# Editing a minibinder against a bacterial cyclic nucleotide-binding domain-containing protein

The surface covered by the binder ran from a group of β-strands and their loops across to the target's C-terminal helical region. Much of it was hydrophobic, with exposed backbone groups and several basic side chains alongside. The target was a bacterial cyclic nucleotide-binding domain-containing protein, possibly a single domain of it.

Target sequence: MGIEKITEILRMCELFRELSDNELESIAKSGRIEKFESGEKIYEQGSIGTKLYILSEGRVTLERRVDLGGVRAANITVFALKEQKNRRLMGGWCALVGEQHVQMCSAVCEKPTKVISMRCSDLRETIIKDSTMRIKILEKLILLLRDRIYSSYEAIETL

Starting binder sequence: NDEEEIVQLLVKVWNAFVKADGDEEELKKYKKNVRDTRKELKEKFGISDKEFKRLLKKLFRKLSLYSYFAFFN

Here is the predicted structure of the unmutated complex.
Amino acid sequence: MGIEKITEILRMCELFRELSDNELESIAKSGRIEKFESGEKIYEQGSIGTKLYILSEGRVTLERRVDLGGVRAANITVFALKEQKNRRLMGGWCALVGEQHVQMCSAVCEKPTKVISMRCSDLRETIIKDSTMRIKILEKLILLLRDRIYSSYEAIETL
Amino acid sequence: NDEEEIVQLLVKVWNAFVKADGDEEELKKYKKNVRDTRKELKEKFGISDKEFKRLLKKLFRKLSLYSYFAFFN
């Protein structure tokens, strides 16, 4: 798997779309392809996040166990990542803000799946060297978080 | 207990809803799940259509808060 293929997938990713070709290539050098079978977990709720993952092919459900109305550890779906969409990112807080995070969801593959994985330490090292790239990424992150809030209200309205 | 069973059935509707986004086959599954759950809650627990919609809306409102984690945990 060449750096050119990884760069192409990164260009489709919601967080990196505004980056230049050179910026994308620099990030792509930290990337590698990981493959998963249907039913496998990319990461589990409660584990320490050390990698950023980007969906290349397949389908991933983000799931969370929560206590609801007397039901202990109900397994709810938080989001579904699909190869037809530009929302491809999972994990990775530590790369963006310099913190390790406890994974709040499990990432479960619904079919055979390929992801780009990057160590958060490698990605952060690349980002902090380039203030222009970092600002682009952080600004996009803010907009994506805003859109997430709006989507919560939209979900309520479709009842 | 009845409350737990009702909550589990409503969670299945929520999970199908989240999976249905932009997916015609999953949308069909979601619609079927809604119909089946409404019928089961009415027949087994005496829950009216009005109360079903209220319970589902309340759960969806609570669960939509977790959509914030879609990118970063």
């Amino acid at each position: 798997m060449g750096i050119e293929k990884i760069t192409e997938i990164l260009r489709m990713c919601e967080l990196f779309r505004e980056l230049s070709d050179n910026e994308l290539e620099s990030i792509a050098k930290s990337g590698r392809i990981e493959k998963f079978e249907s039913g496998e977990k990319i990461y589990e709720q409660g584990s320490i996040g050390t990698k950023l993952y980007i969906l290349s092919e397949g389908r991933v459900t983000l799931e969370r166990r929560v206590d609801l109305g007397g039901v202990r550890a109900a397994n709810i779906t938080v989001f579904a990542l699909k190869e037809q969409k530009n929302r491809r990112l999972m994990g990775g807080w530590c790369a963006l803000v310099g913190e390790q995070h406890v994974q709040m969801c499990s990432a479960v593959c619904e079919k055979p799946t390929k992801v780009i994985s990057m160590r958060c330490s490698d990605l952060r090292e690349t980002i902090i060297k380039d203030s222009t790239m970092r600002i682009k990424i952080l600004e996009k992150l803010i907009l994506l978080l805003r859109d997430r809030i709006y989507s919560s209200y939209e979900a309520i309205e479709t009842l | 207990n009845d409350e737990e069973e009702i909550v589990q059935l409503l969670v299945k509707v929520w999970n199908a809803f989240v999976k249905a986004d932009g997916d015609e086959e999953e949308l069909k599954k979601y619609k079927k799940n809604v119909r089946d759950t409404r019928k089961e809650l009415k027949e087994k627990f005496g829950i009216s259509d009005k109360e079903f919609k209220r319970l589902l809306k309340k759960l969806f409102r609570k669960l939509s808060l977790y959509s914030y984690f879609a990118f970063f945990n």

The 73-residue binder engaged mainly through helices 1 and 3. Helix 1 followed the target's loop and strand from Leu68 to Phe79, while the end of helix 3 reached target Trp93, Leu141 and Leu145. Every structure and binding outcome here came from computation rather than experiment. Each variant was built on, and compared with, the best design so far, called the reference.

## 1. p.Glu4Ala/p.Asp21Arg/p.Phe71Tyr

With p.Glu4Ala/p.Asp21Arg/p.Phe71Tyr, predicted binding was essentially unchanged, and the starting design remained the reference. Binder Ala4 only grazed target Gly70 and Val71, where glutamate had packed, and Arg21 gave up the salt bridge to target Lys85. Binder Tyr71 exchanged target Glu14 and Leu144 for Leu89, Arg148 and a backbone hydrogen bond to Trp93. New contacts, including binder Glu26 pairing with target Arg59, may have offset the losses.

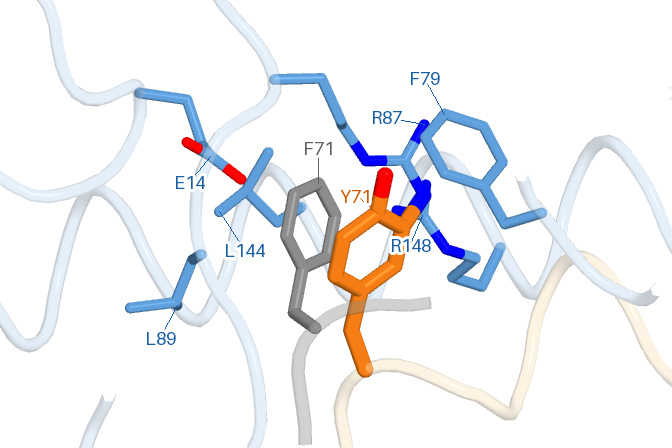
The p.Phe71Tyr edit, with the old side chain gray, the new one orange, and target residues including Glu14, Arg87, Leu89 and Arg148 blue. In every panel, a dashed line is a polar contact in that particular model; the text goes by what most predictions agree on, which may be fewer bonds.

## 2. p.Phe17Gln/p.Asp23Met/p.Ser67Val

The calculation strongly disfavored p.Phe17Gln/p.Asp23Met/p.Ser67Val. In the reference, binder Asp23 formed a salt bridge with target Arg59, the backbone of binder Ser67 bonded to target Arg148, and binder Phe17 had no consistent partner. The variant could not be placed reliably on the target, so its contacts offered no explanation.

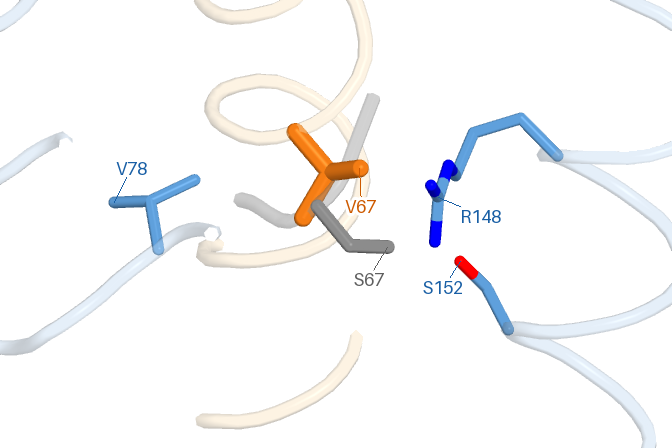
The p.Ser67Val edit beside target Val78, Arg148 and Ser152.

## 3. p.Asp23Tyr

Predicted affinity was lower with p.Asp23Tyr. This residue, in the loop after binder helix 1, traded its salt bridge with target Arg59 for packing against target Lys82. Binder Glu26 took over the arginine, but the new arrangement apparently did not make up for losing the loop's carboxylate beside a basic patch.

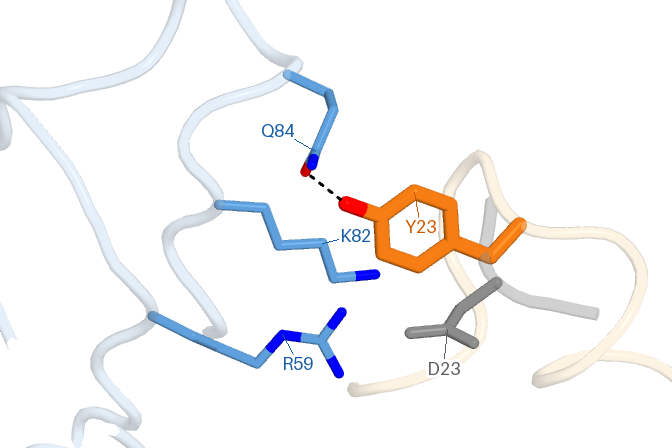
The p.Asp23Tyr edit with target Arg59, Lys82 and Gln84.

## 4. p.Val7Tyr/p.Phe17Glu/p.Val18Tyr

The p.Val7Tyr/p.Phe17Glu/p.Val18Tyr variant came out far behind in the prediction. All the edits lay in helix 1, where Val7 had rested on target Leu68 and Val71, and Val18 on target Thr77 and Phe79. The tyrosines may have been too bulky, or a charge at position 17 unsuitable, but no dependable binding arrangement emerged to distinguish these possibilities.

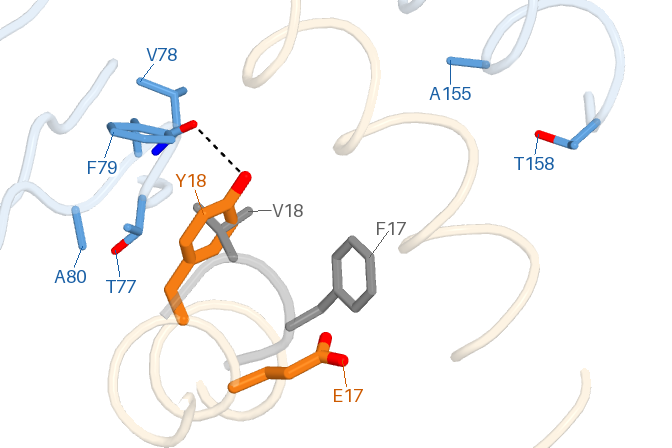
The p.Phe17Glu/p.Val18Tyr edits near target Thr77, Val78, Phe79 and Ala155.

## 5. p.Glu4Asp/p.Asp21Gly/p.Ser64Gly

Predicted binding was reduced by p.Glu4Asp/p.Asp21Gly/p.Ser64Gly. Binder Asp4 gained a salt bridge to target Arg72 and a hydrogen bond to the target's Val71 backbone, but binder Val7 and Gln8 stopped packing on that valine. Binder Gly21 lost the bonds to target Lys82 and Lys85, and Gly64 lost serine's faint contact with target Ala155. Glycine could also have destabilized helix 3, although the effects were not separable.

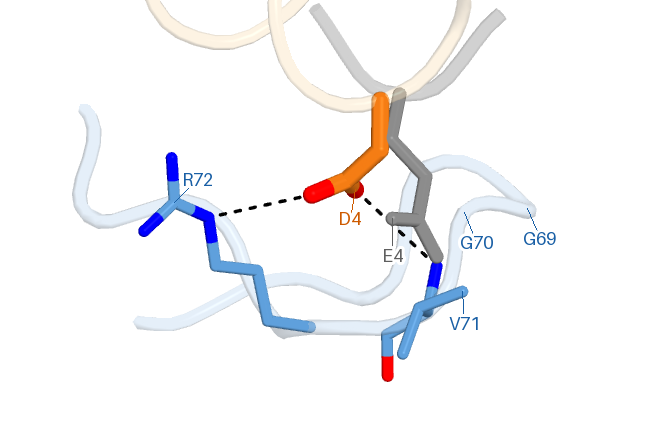
The p.Glu4Asp edit against target Gly69, Gly70, Val71 and Arg72.

## 6. p.Phe71Tyr

On its own, p.Phe71Tyr left predicted binding about the same and was not retained. The ring, near the end of helix 3, still lay against target Arg87 and Leu144, with Arg148 replacing Glu14 as a partner. The added hydroxyl showed no hydrogen bond, which may be why it brought no advantage.

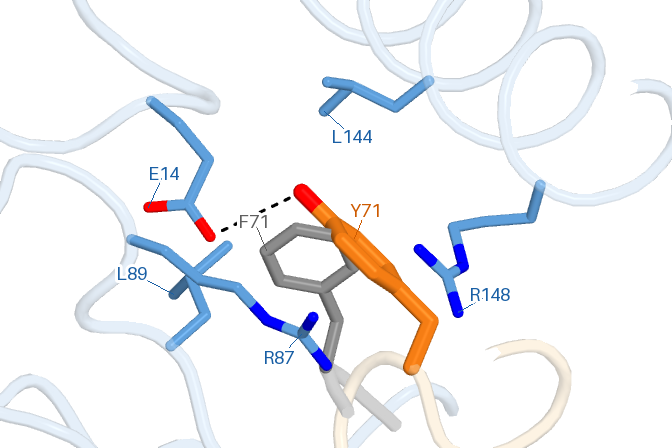
The p.Phe71Tyr edit among target Glu14, Arg87, Leu144 and Arg148.

## 7. p.Arg61Lys

The calculation was indifferent to p.Arg61Lys, so the starting design stayed as the reference. The arginine in helix 3 had only brushed target Ile156, whereas lysine lay against target Leu159. Keeping a long, positive side chain at the edge of the interface presumably changed little.

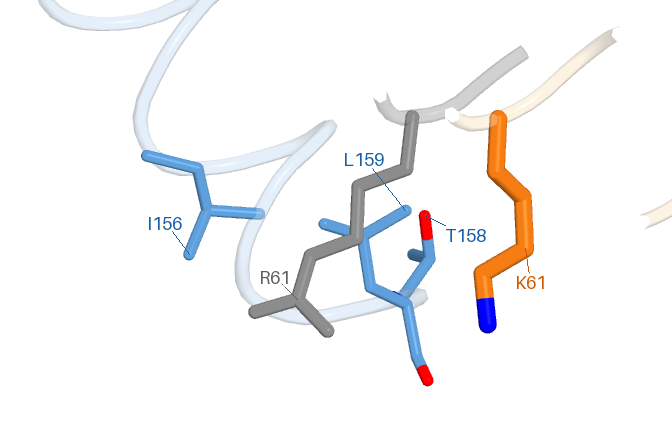
The p.Arg61Lys edit near target Ile156, Thr158 and Leu159.

## 8. p.Tyr68Ile/p.Phe71Gln/p.Asn73Gln

Predicted binding was improved by p.Tyr68Ile/p.Phe71Gln/p.Asn73Gln, and this variant became the reference. Binder Tyr68 had hardly reached target Arg148, whereas isoleucine found a hydrophobic partner in target Ile149. Binder Gln71 hydrogen-bonded to target Glu14, which phenylalanine had merely leaned on, and to the target backbone at Leu89. It also packed against target Phe79 and Leu89 and made a main-chain bond with Gly91.

At the binder's terminus, Asn73 had contacted target Gln103 and Met104. The longer glutamine lay against target Trp93, His101 and Met104, pairing backbones with the methionine. This end of the binder seemed to satisfy polar groups better while remaining well packed, though the credit belonged to the edits as a set.

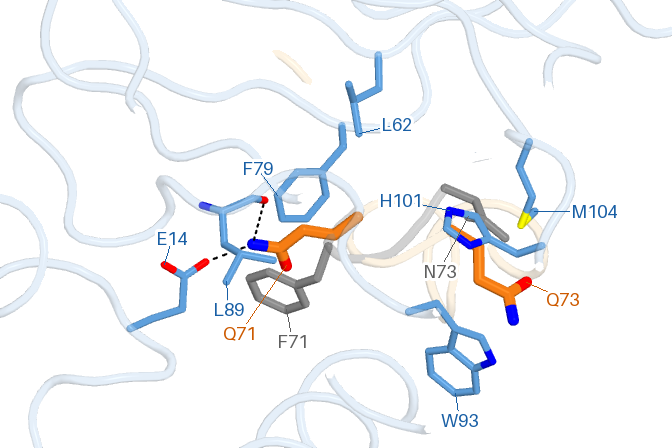
The p.Phe71Gln/p.Asn73Gln edits with target Glu14, Phe79, Leu89, Trp93, His101 and Met104.

## 9. p.Arg61Lys

Repeated on the new reference, p.Arg61Lys came out level in the prediction and was not kept. Both arginine and lysine packed against target Ile156, suggesting that either aliphatic stem could provide this contact.

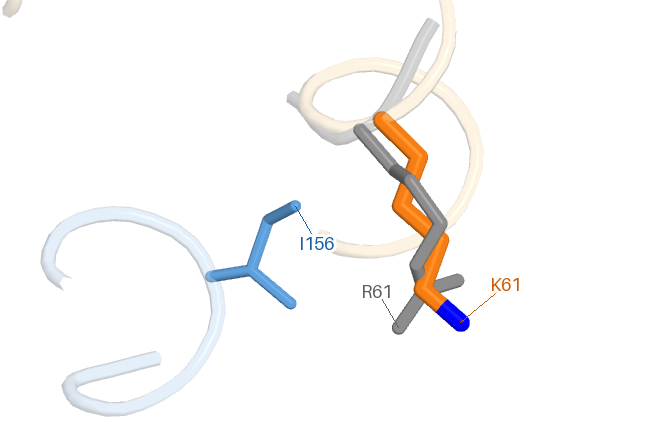
The p.Arg61Lys edit beside target Ile156.

## 10. p.Phe72Met

The p.Phe72Met variant was predicted to bind worse. Binder Phe72 had occupied a hydrophobic pocket formed by target Leu89, Trp93, Leu141, Leu144 and Leu145. Methionine kept part of this packing but missed Leu89 and Leu144. A slender, flexible chain probably filled the space less completely than a broad ring.

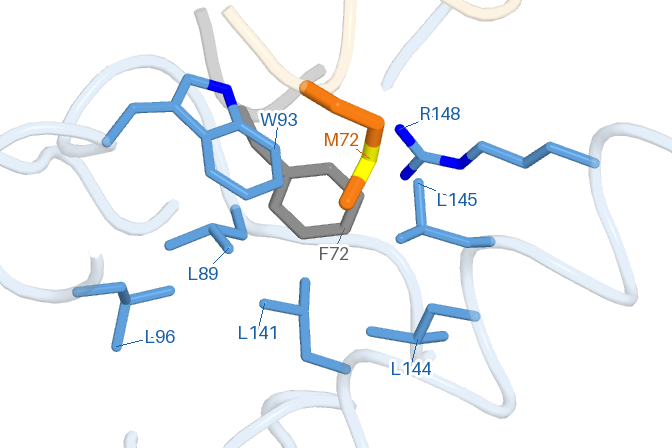
The p.Phe72Met edit among target Leu89, Trp93, Leu141, Leu144 and Leu145.

## 11. p.Glu3Trp/p.Glu4Gln/p.Phe72Met

Predicted affinity was much lower for p.Glu3Trp/p.Glu4Gln/p.Phe72Met. At the start of helix 1, Trp3 and Gln4 added hydrogen bonds to the target backbone at Gly69 and Gly70. Binder Met72, however, kept only a glancing contact with target Trp93, and the salt bridges to target Arg59 and Arg87 disappeared. The drop exceeded that with methionine alone, so the N-terminal edits may have helped shift the binder.

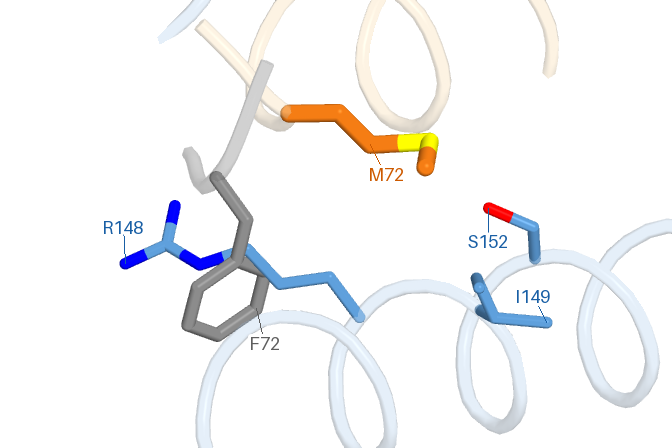
The p.Phe72Met edit, with the old binder laid onto the new pose, near target Arg148, Ile149 and Ser152.

## 12. p.Lys19Phe/p.Glu26Gln/p.Lys53Met

The p.Lys19Phe/p.Glu26Gln/p.Lys53Met combination was disfavored by the calculation. Binder position 19 exchanged packing on target Thr77 for a backbone bond to target Lys82. In helix 2, neutral Gln26 lost the salt bridge to target Arg59, while in helix 3, Met53 packed on target Leu159 instead of bonding to its backbone. The lost polar contacts may have mattered, but no edit was tested alone.

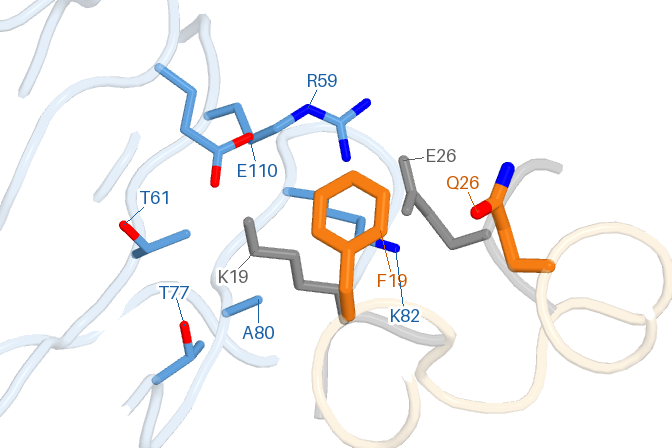
The p.Lys19Phe/p.Glu26Gln edits with target Arg59, Thr77 and Lys82.

## 13. p.Phe17Lys

With p.Phe17Lys, the design fell behind in the prediction. In this reference, binder Phe17 rested on Ala155 in the target's C-terminal helix. Lysine found no lasting partner, and contacts elsewhere went too, including binder Asp21 with target Arg87. The ring may have helped hold the binder's shape and placement, consistent with the earlier losses in combinations carrying glutamine or glutamate here.

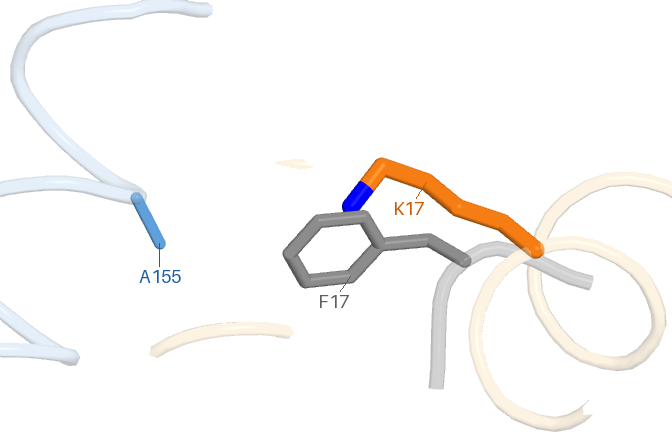
The p.Phe17Lys edit beside target Ala155.

## 14. p.Glu26Arg/p.Ser67Phe/p.Phe72Tyr

No clear change in predicted affinity followed p.Glu26Arg/p.Ser67Phe/p.Phe72Tyr, and the reference stood. Binder Tyr72 preserved most of the pocket packing and hydrogen-bonded to target Glu14. Where serine had made only light contact, binder Phe67 lay against target Phe79, Arg148 and Ser152, its backbone bonding to the arginine. These gains may have been cancelled by binder Arg26, which lost the salt bridge to target Arg59 and brought a like charge near target Lys82.

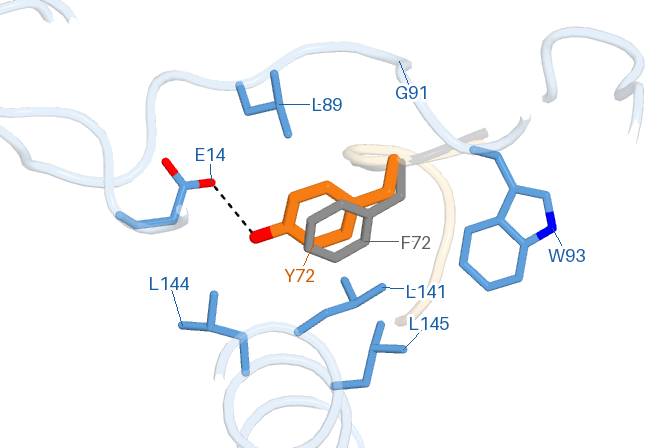
The p.Phe72Tyr edit with target Glu14, Leu89, Trp93, Leu141 and Leu145.

## 15. p.Asn15Leu

Predicted affinity was higher with p.Asn15Leu, which was carried into the reference. Leucine surrendered asparagine's hydrogen bond to the backbone of target Thr77 but still packed against that residue. Its helix 1 neighbors Trp14 and Val18 gained contact with target Val78, as did binder Lys57 with target Ile156. A nonpolar, helix-favoring residue may have let helix 1 settle better against the strand, outweighing the lost bond.

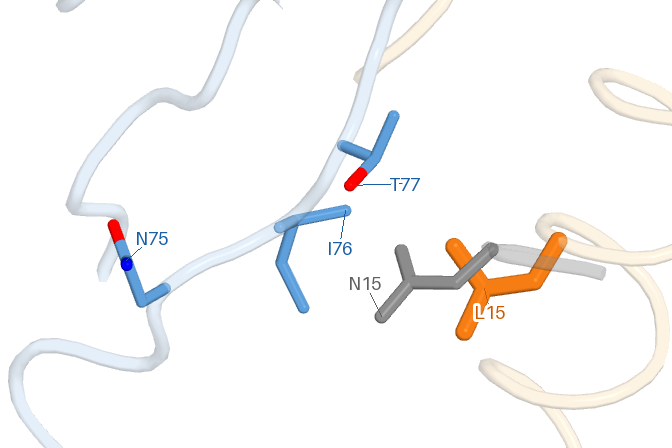
The p.Asn15Leu edit along target Asn75, Ile76 and Thr77.

## 16. p.Asp21Gln/p.Tyr66Leu/p.Phe72Ala

The p.Asp21Gln/p.Tyr66Leu/p.Phe72Ala variant was predicted to bind far worse. Binder Gln21 lacked the salt bridges to target Lys85 and Arg87, and Leu66 no longer reached target Val78 or Met104. Binder Ala72 touched only Trp93 in the target's pocket. Emptying that pocket probably contributed, given the result with methionine, but its share could not be isolated.

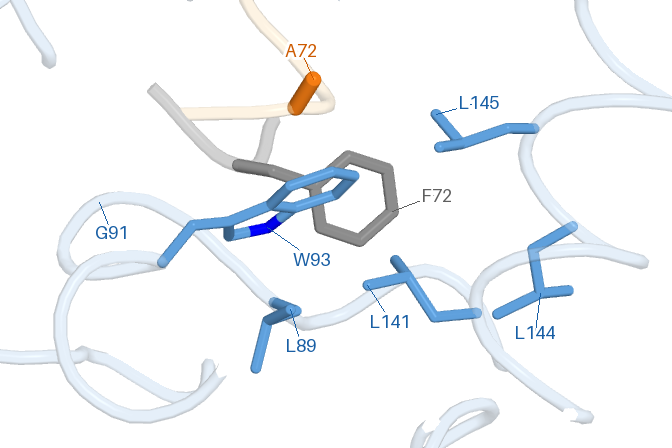
The p.Phe72Ala edit among target Leu89, Trp93, Leu141, Leu144 and Leu145.

## 17. p.Ser67Val

Tested alone, p.Ser67Val reduced predicted binding and was discarded. In this reference, binder Ser67 hydrogen-bonded to the backbone of target Val78, while its own backbone bonded to target Arg148. Valine packed on target Val78 and Phe79 but made neither bond. It lacks a hydroxyl, and its β-branching may have fitted poorly in this helix. Size alone seemed an unlikely cause, since phenylalanine had been tolerated in combination.

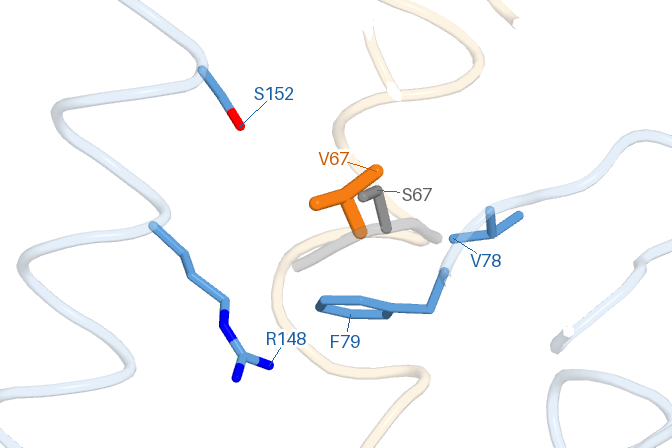
The p.Ser67Val edit with target Val78, Phe79, Arg148 and Ser152.

## The final design

The best design was variant 15, carrying p.Asn15Leu/p.Tyr68Ile/p.Phe71Gln/p.Asn73Gln. It was predicted to bind far better than the starting design, with a confidently modelled interface.

Final binder sequence: NDEEEIVQLLVKVWLAFVKADGDEEELKKYKKNVRDTRKELKEKFGISDKEFKRLLKKLFRKLSLYSIFAQFQ

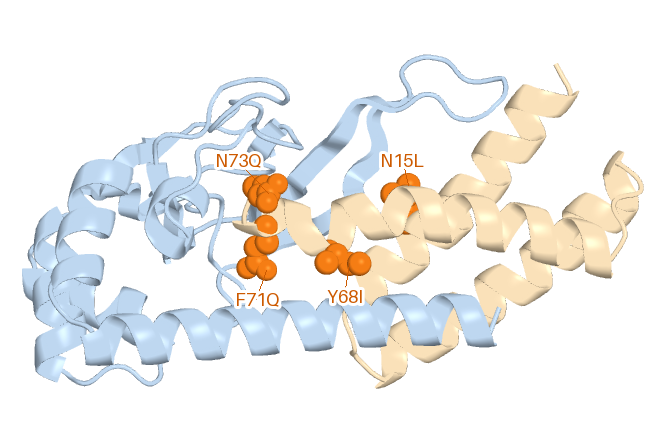
The whole final complex, with the target pale blue, the binder pale orange, and side chains that differ from the start as orange spheres.

## What this target wants from a binder

The predictions favored a closely fitted end to helix 3, anchored by an aromatic ring at binder position 72 against target Trp93 and the surrounding leucines. Isoleucine at binder position 68 and glutamines at 71 and 73 were favored together, combining hydrophobic packing with hydrogen bonds to target Glu14 and exposed loop backbone. Nearby, binder Tyr66 covered the target's strands, and serine was preferred to valine at position 67.

On helix 1, the calculation favored a nonpolar face, with Leu15, Trp14 and the valines along the target's loop and strand, and Phe17 toward its C-terminal helix. Acidic residues in and just after the following binder loop appeared to suit the target's basic patch, with Asp21 supplying the final salt bridges. Binder position 61 accepted either arginine or lysine.

The predictions argued against removing the ring at binder position 72, placing lysine at 17, or putting tyrosine at 23. Other polar residues at 17, tyrosines at 7 and 18, and glycines at 21 and 64 were disfavored only in combinations, so those warnings were less certain.